Engineer: The target is a DUF3575 domain-containing protein from Flavobacteriales: MKKLSLTTLLFLAVSTCSWSQQYKTAVGIKGGYPSLGGLDIKHFLRPGFAVEGTIGGFSNTLLISALAEVQKSLPEPTGLDWYVGVGPTLGVTSGTYILSVNGVVGVDYTFQDFPLNLSLDTGPVLSLSPIGFGWGGGLAIRYAFK

The starting minibinder is: WEFPRAFLNAIAEQMPEKNFPLFLLAAEGVLGMIAAQEGEEGLEEAEEIMEEMVERHRRARSQ

In silico complex, binder last:
């Protein structure tokens, strides 16, 4: 028998991913929600484990996000990774706070012939102050340092 | 807007020609997302930055 179920094929594909990444630190810009856009830094503390920080905002609001992310490299194409993460976002305006917890799943691509990193993610936003639920995402361009 | 401008222009100067179209597409996406929060003035600024990146890349190639 030569049939492989979809489940078996997916398991084999995931099993070929490794805990690794293409760089140790990347600095750049990220746009989207809830980050709204601004300075973005992603740094790996261990192979496949990173923290990402984003500082941005508009009008009278400053937004600061932090994400803890786990990332694995895909076997093909070279330089493409995927990640999942979770973390808080804090919004600060004239004596008032906005607080949420965000989850992300995304893809991270690092160019092989130039230290440029691109990422695209999406995920839920659980607002705690004020209470609410939303959906967010982001697109980032970073310079990668190995 | 100064950090995104400086960051993207510096990359545009050094970006290899074969990767430049993808870089431009990604930059357009990021700048568009940021500009959407600021309205028409943000869109004008984003367009200016896009034009600067192309000009910087063109000059870098002619050197």
């Amino acid at each position: 028998m030569k049939k492989l179920s979809l489940t078996t094929l997916l398991f084999l594909a995931v099993s070929t991913c490794s805990w690794s990444q293409q760089y140790k630190t990347a600095v750049g810009i990220k746009g989207g929600y809830p980050s709204l856009g601004g300075l973005d830094i992603k740094h790996f503390l261990r192979p496949g484990f990173a923290v990402e920080g984003t500082i941005g905002g508009f009008s009278n609001t400053l937004l600061i996000s932090a994400l803890a992310e786990v990332q694995k490299s895909l076997p093909e194409p070279t330089g493409l990774d995927w990640y999942v993460g979770v973390g808080p976002t804090l919004g600060v305006t004239s004596g008032t706070y906005i607080l949420s917890v965000n989850g992300v799943v995304g893809v991270d691509y690092t160019f092989q012939d130039f230290p440029l990193n691109l990422s695209l993610d999406t995920g839920p936003v659980l607002s705690l102050s004020p209470i609410g639920f939303g959906w967010g995402g982001g697109l980032a361009i970073r310079y990668a340092f190995k | 807007w100064e950090f995104p401008r400086a960051f993207l222009n510096a990359i545009a100067e050094q970006m290899p020609e074969k990767n430049f179209p993808l870089f431009l597409l990604a930059a357009e996406g990021v700048l568009g997302m940021i500009a959407a929060q600021e309205g028409e003035e943000g869109l004008e600024e984003a367009e200016e930055i896009m034009e600067e990146m192309v000009e910087r890349h063109r000059r870098a190639r002619s050197q």

Analyst: Every structure and binding outcome here comes from computation rather than measurement.

Engineer: What is the expected outcome of P16K relative to the starting design?

Analyst: Binding is likely impaired, so the start remains the incumbent. Neither proline nor lysine at this binder loop position gives a reliable placement on the target, so contacts cannot explain the drop.

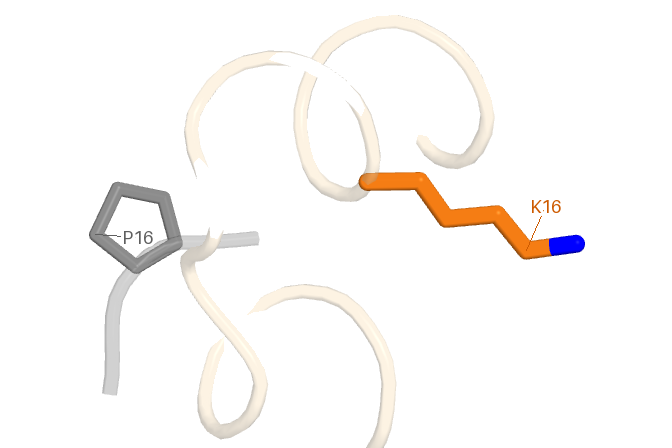
P16K, with the old binder laid onto the new pose, the old side chain gray and the new one orange; target residues, otherwise blue, are too distant to appear. In every panel, a dashed line is a polar contact in that particular model; some don't hold up in repeat predictions, and the text doesn't count them.

Engineer: Would I11P/K18A be preferred over the incumbent?

Analyst: No, the incumbent is predicted to bind better. Proline may disrupt the binder's first helix, while alanine removes a charge from its second, but neither design docks convincingly and the effects cannot be separated.

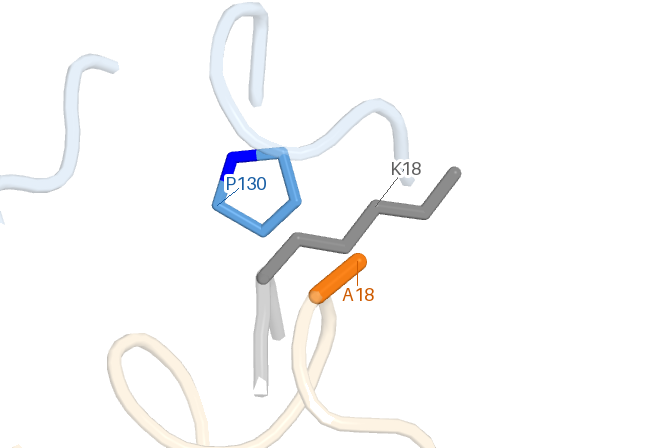
K18A with target Pro130, the old binder laid onto the new pose.

Engineer: Would dropping L8F/F23Y mean missing a better binder?

Analyst: No, predicted binding declines. The first helix gains an aromatic ring and the second a hydroxyl group, but without a dependable binding mode the cause is unclear.

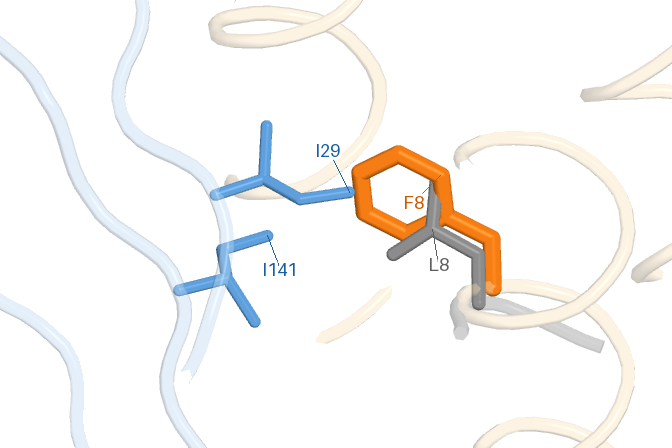
L8F with target Ile29 and Ile141.

Engineer: Should E40P count as a gain-of-binding variant?

Analyst: No, it is predicted to be neutral. Proline replaces a glutamate in the binder's third helix, and the docking stays uncertain.

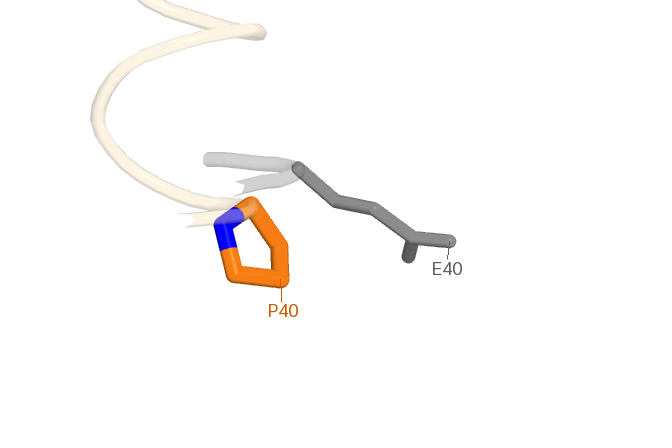
E40P, with no target residue near enough to draw.

Engineer: How is N19E expected to compare?

Analyst: It is likely comparable to the incumbent. Adding a negative charge to the second helix leaves the binder's placement unresolved.

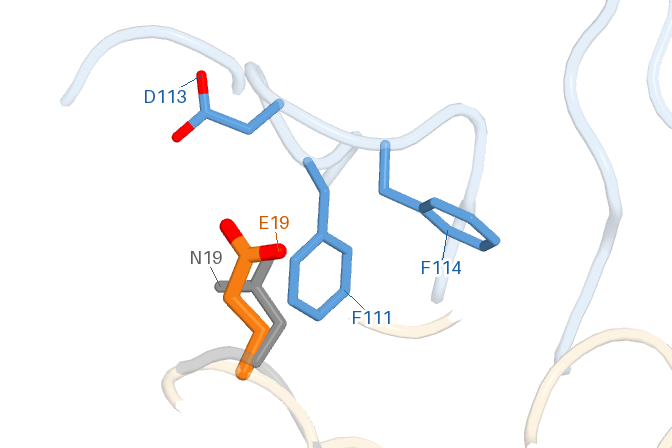
N19E with target Phe111, Asp113 and Phe114.

Engineer: Would I11M/I34F be preferred for engaging the target?

Analyst: Yes, it is predicted to bind better and becomes the incumbent. A well-defined complex now emerges. Binder Met11, in the first helix, rests against target Phe114, Leu116 and Tyr143. Binder Phe34, in the second, lies over target Ile29, Lys30, Gly31, Gly37 and Gly38.

Glycines leave backbone exposed, which a flat ring may cover better than branched isoleucine, and flexible methionine can adapt to hydrophobic neighbours. The mutations arrive together, so neither gets sole credit.

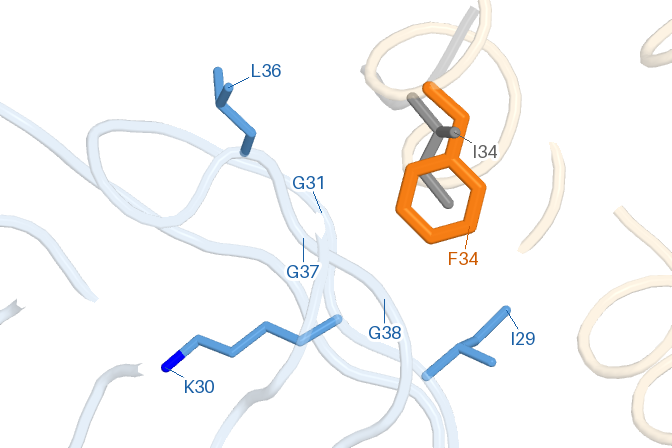
I34F with target Ile29, Lys30, Gly31, Leu36, Gly37 and Gly38.

Engineer: If I set N19D/A27E aside, do I miss an improvement?

Analyst: No, predicted binding falls sharply and the defined complex is lost. In the incumbent's second helix, Asn19 touches target Phe111 and hydrogen-bonds to target Asp113, while Ala27 just grazes target Ile141. The variant would put one carboxylate near another acid and a second beside a hydrophobic side chain. Either could be costly.

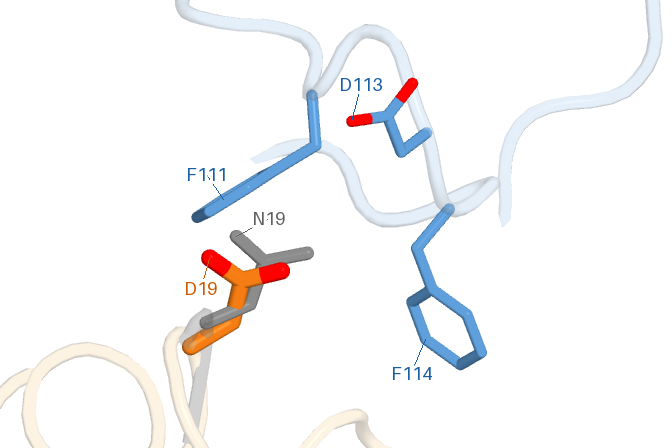
N19D, from the double mutant, with target Phe111, Asp113 and Phe114.

Engineer: Is N19D alone a gain-of-binding variant?

Analyst: No, modelled binding is about the same, so the incumbent keeps Asn19. Aspartate retains the contact with target Phe111 but loses the hydrogen bond to target Asp113. That bond appears dispensable, which points to A27E, alone or in combination, as the previous variant's problem.

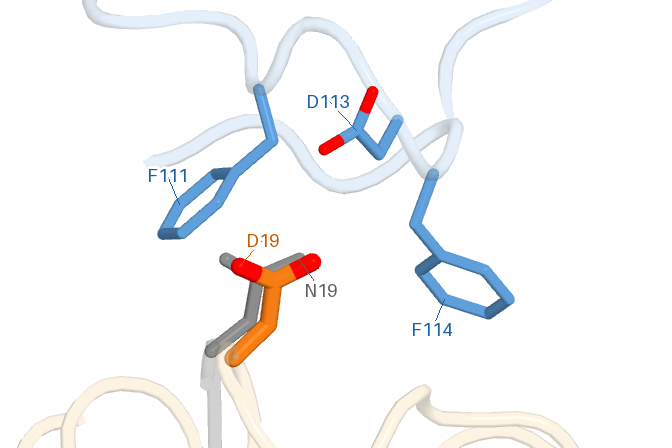
N19D alone, with target Phe111, Asp113 and Phe114.

Engineer: What is the forecast for P4A?

Analyst: Binding is likely impaired. Binder Pro4, early in the first helix, sits against target Ile29, and with alanine the docking becomes unreliable. The proline ring may supply both a nonpolar contact and local rigidity.

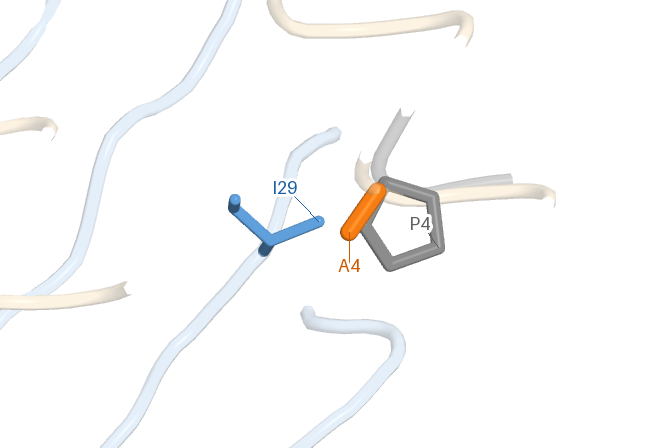
P4A with target Ile29.

Engineer: Would W1S be preferred over the incumbent?

Analyst: Yes, it is predicted to bind far better, and W1S joins I11M/I34F in the new incumbent. Neither tryptophan nor serine at the binder's N-terminus contacts the target consistently. Elsewhere, binder Phe34 loses its contact with target Ile29. These contacts do not explain the gain.

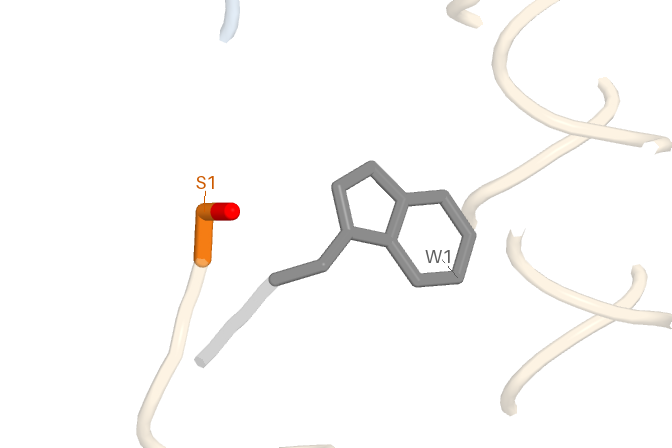
W1S, with no target residue near enough to draw.

Engineer: Would leaving out F3R/Q14S cost me a better binder?

Analyst: No, expected binding is far weaker. Both mutations lie in the first helix. Binder Phe3 covers target Gly28, Ile29 and Leu39, whereas arginine finds no lasting contact. Serine, like the glutamine it replaces, still touches target Phe114. Target Ile29 also loses binder Pro4 and regains binder Phe34. Uncovering a nonpolar patch seems the likelier cause, though F3R is not isolated.

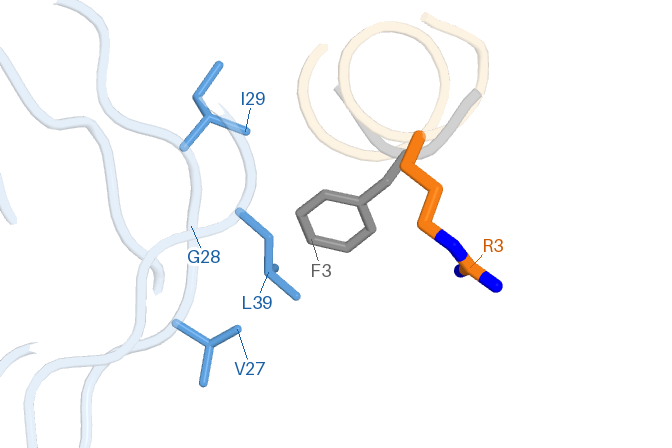
F3R with target Val27, Gly28, Ile29 and Leu39.

Engineer: Does F7T/E38I qualify as a gain of binding?

Analyst: No, it brings a large predicted loss and no trustworthy placement. Binder Phe7, in the first helix, spans target Gly28, Ile29, Ile141 and Arg142, while binder Glu38, in the second, only brushes target Phe58 and Ser59. Threonine is probably too small to replace the ring and is less suited to a helix, although E38I may contribute.

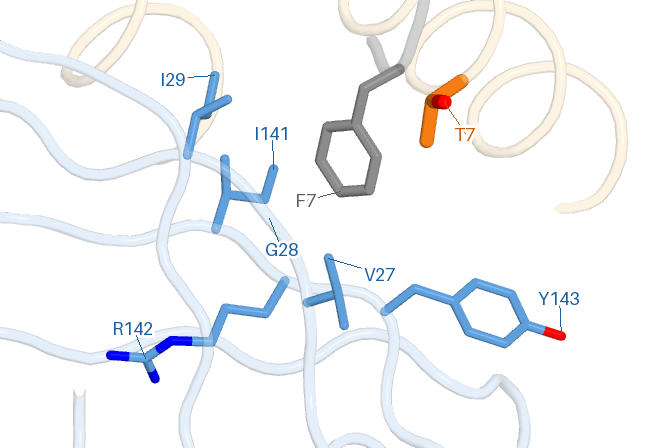
F7T with target Val27, Gly28, Ile29, Ile141, Arg142 and Tyr143.

Engineer: What should I expect from F7M/M15L?

Analyst: Binding is likely to be severely impaired. Binder Met7 keeps target Gly28 and Ile29 but lacks phenylalanine's contacts with Ile141 and Arg142. In the binder's loop, Leu15 meets target Phe114 and Leu116 as methionine does. Elsewhere, binder Met11 loses target Phe114, binder Phe23 loses target Ile141, and binder Phe34 regains target Ile29. This suggests that bridging the target's strands takes a broad ring as well as hydrophobicity, but M15L could share the blame.

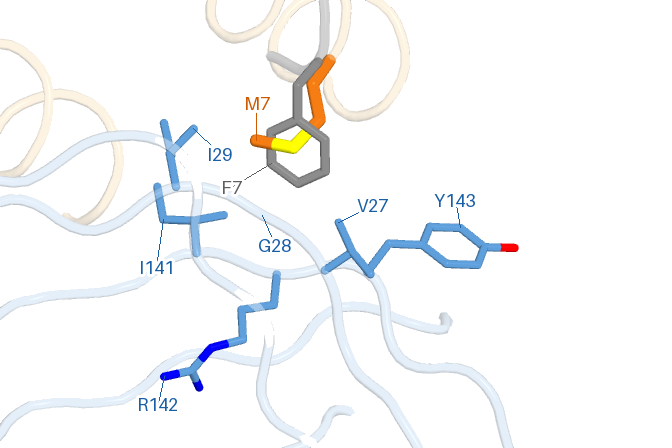
F7M with target Val27, Gly28, Ile29, Ile141, Arg142 and Tyr143.

Engineer: Would P16A/F34I engage the target better than the incumbent?

Analyst: No, the incumbent is predicted to bind far better, and the variant has no clear binding mode. It gives up binder Pro16, a loop residue against target Phe114, and binder Phe34, which covers target Lys30, Gly31 and Gly37. That fits a preference for a flat ring over the glycines, though a looser loop could also matter.

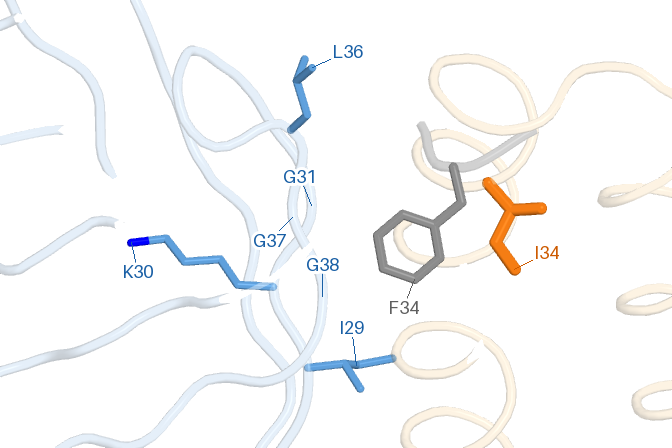
F34I with target Ile29, Lys30, Gly31, Leu36, Gly37 and Gly38, the variant laid onto the earlier design's pose.

Engineer: If I drop V30Q, am I passing over a better binder?

Analyst: No, computed binding declines steeply. Binder Val30, in the second helix, nestles among target Ile29, Leu139 and Ile141. Glutamine touches target Ile29, Lys30 and Ile141 and hydrogen-bonds to the backbone of target Gly31 and Leu139, while binder Phe34 loses target Gly31. The new bonds apparently do not repay burying a polar amide and disturbing the neighbouring ring.

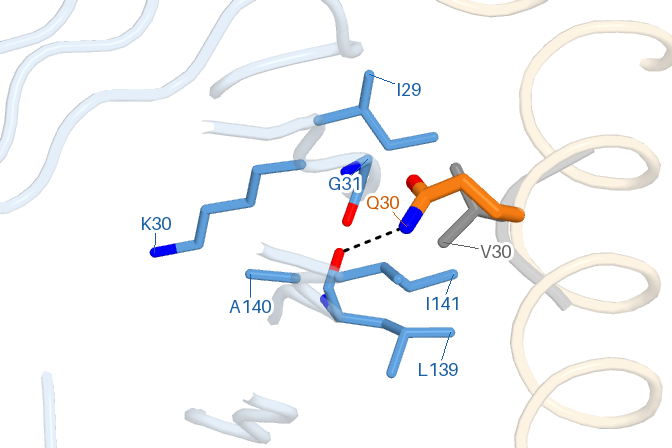
V30Q with target Ile29, Lys30, Gly31, Leu139, Ala140 and Ile141.

Engineer: Should M11W be considered a gain-of-binding variant?

Analyst: No, it loses heavily in predicted binding and no longer docks reliably. Binder Met11 fits against target Phe114, Leu116 and Tyr143, where a rigid, bulky indole probably lacks room.

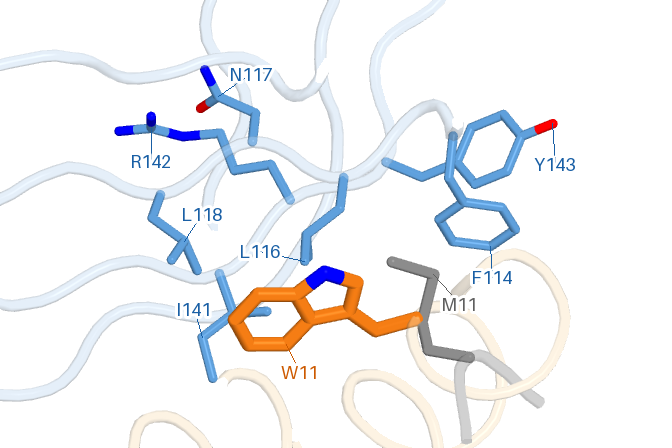
M11W with target Phe114, Leu116, Leu118, Ile141 and Tyr143, the variant laid onto the earlier design's pose.

Engineer: What is the expected outcome of M11I/N19D?

Analyst: Binding is likely comparable, so the incumbent stays. Binder Ile11 keeps target Leu116 but loses Phe114 and Tyr143. Binder Asp19 still touches target Phe111, but now sits near the like-charged target Asp113 without the hydrogen bond. Binder Phe34 regains target Ile29. Methionine thus seems unnecessary here, which suggests that I34F matters more in the earlier I11M/I34F gain.

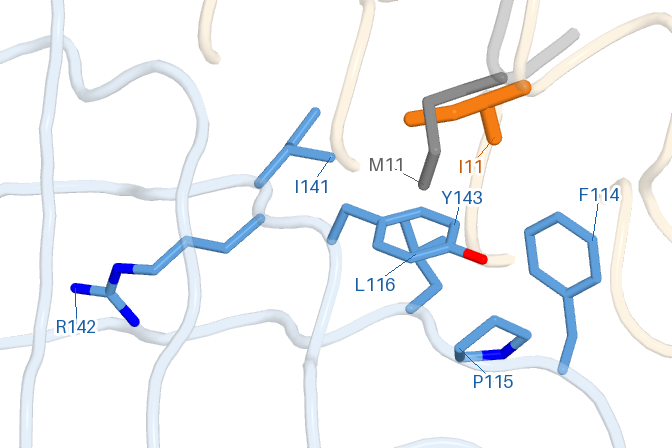
M11I with target Phe114, Pro115, Leu116, Ile141, Arg142 and Tyr143.

Engineer: Which design is best overall?

Analyst: The W1S/I11M/I34F variant, predicted to bind far better than the start and through a confidently modelled interface: SEFPRAFLNAMAEQMPEKNFPLFLLAAEGVLGMFAAQEGEEGLEEAEEIMEEMVERHRRARSQ

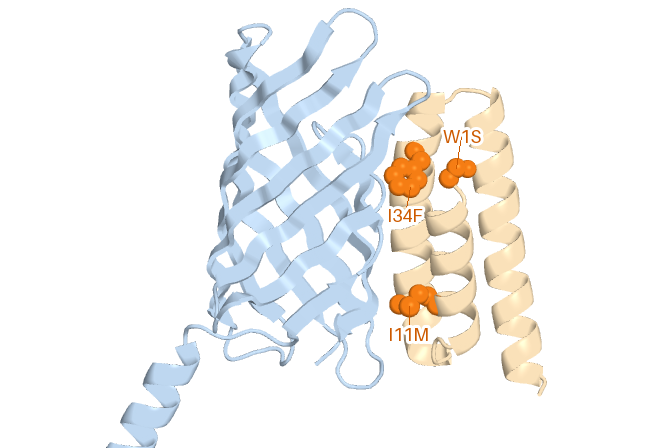
The final complex, with the target pale blue, the binder pale orange and the W1S/I11M/I34F side chains as orange spheres.

Engineer: What does this target want from a binder?

Analyst: The predictions favor a hydrophobic face of two helices laid across the target's strands. Binder Phe3, Phe7 and Phe34 provide flat rings over the surface around target Gly28, Ile29 and Gly31, although the evidence for each comes from paired mutations. Single mutations support keeping binder Pro4 against target Ile29 and the compact, nonpolar binder Val30 against target Leu139 and Ile141.

Binder position 11 suits a medium-sized hydrophobic residue, methionine or isoleucine, beside target Leu116. Position 19 accepts asparagine or aspartate, and position 1 strongly prefers serine to tryptophan for reasons the contacts leave open.

The predictions argue against replacing the phenylalanine rings with smaller or charged groups, crowding position 11 with tryptophan, and probably placing an acid at position 27. They also disfavor polar glutamine at position 30, even though it adds hydrogen bonds.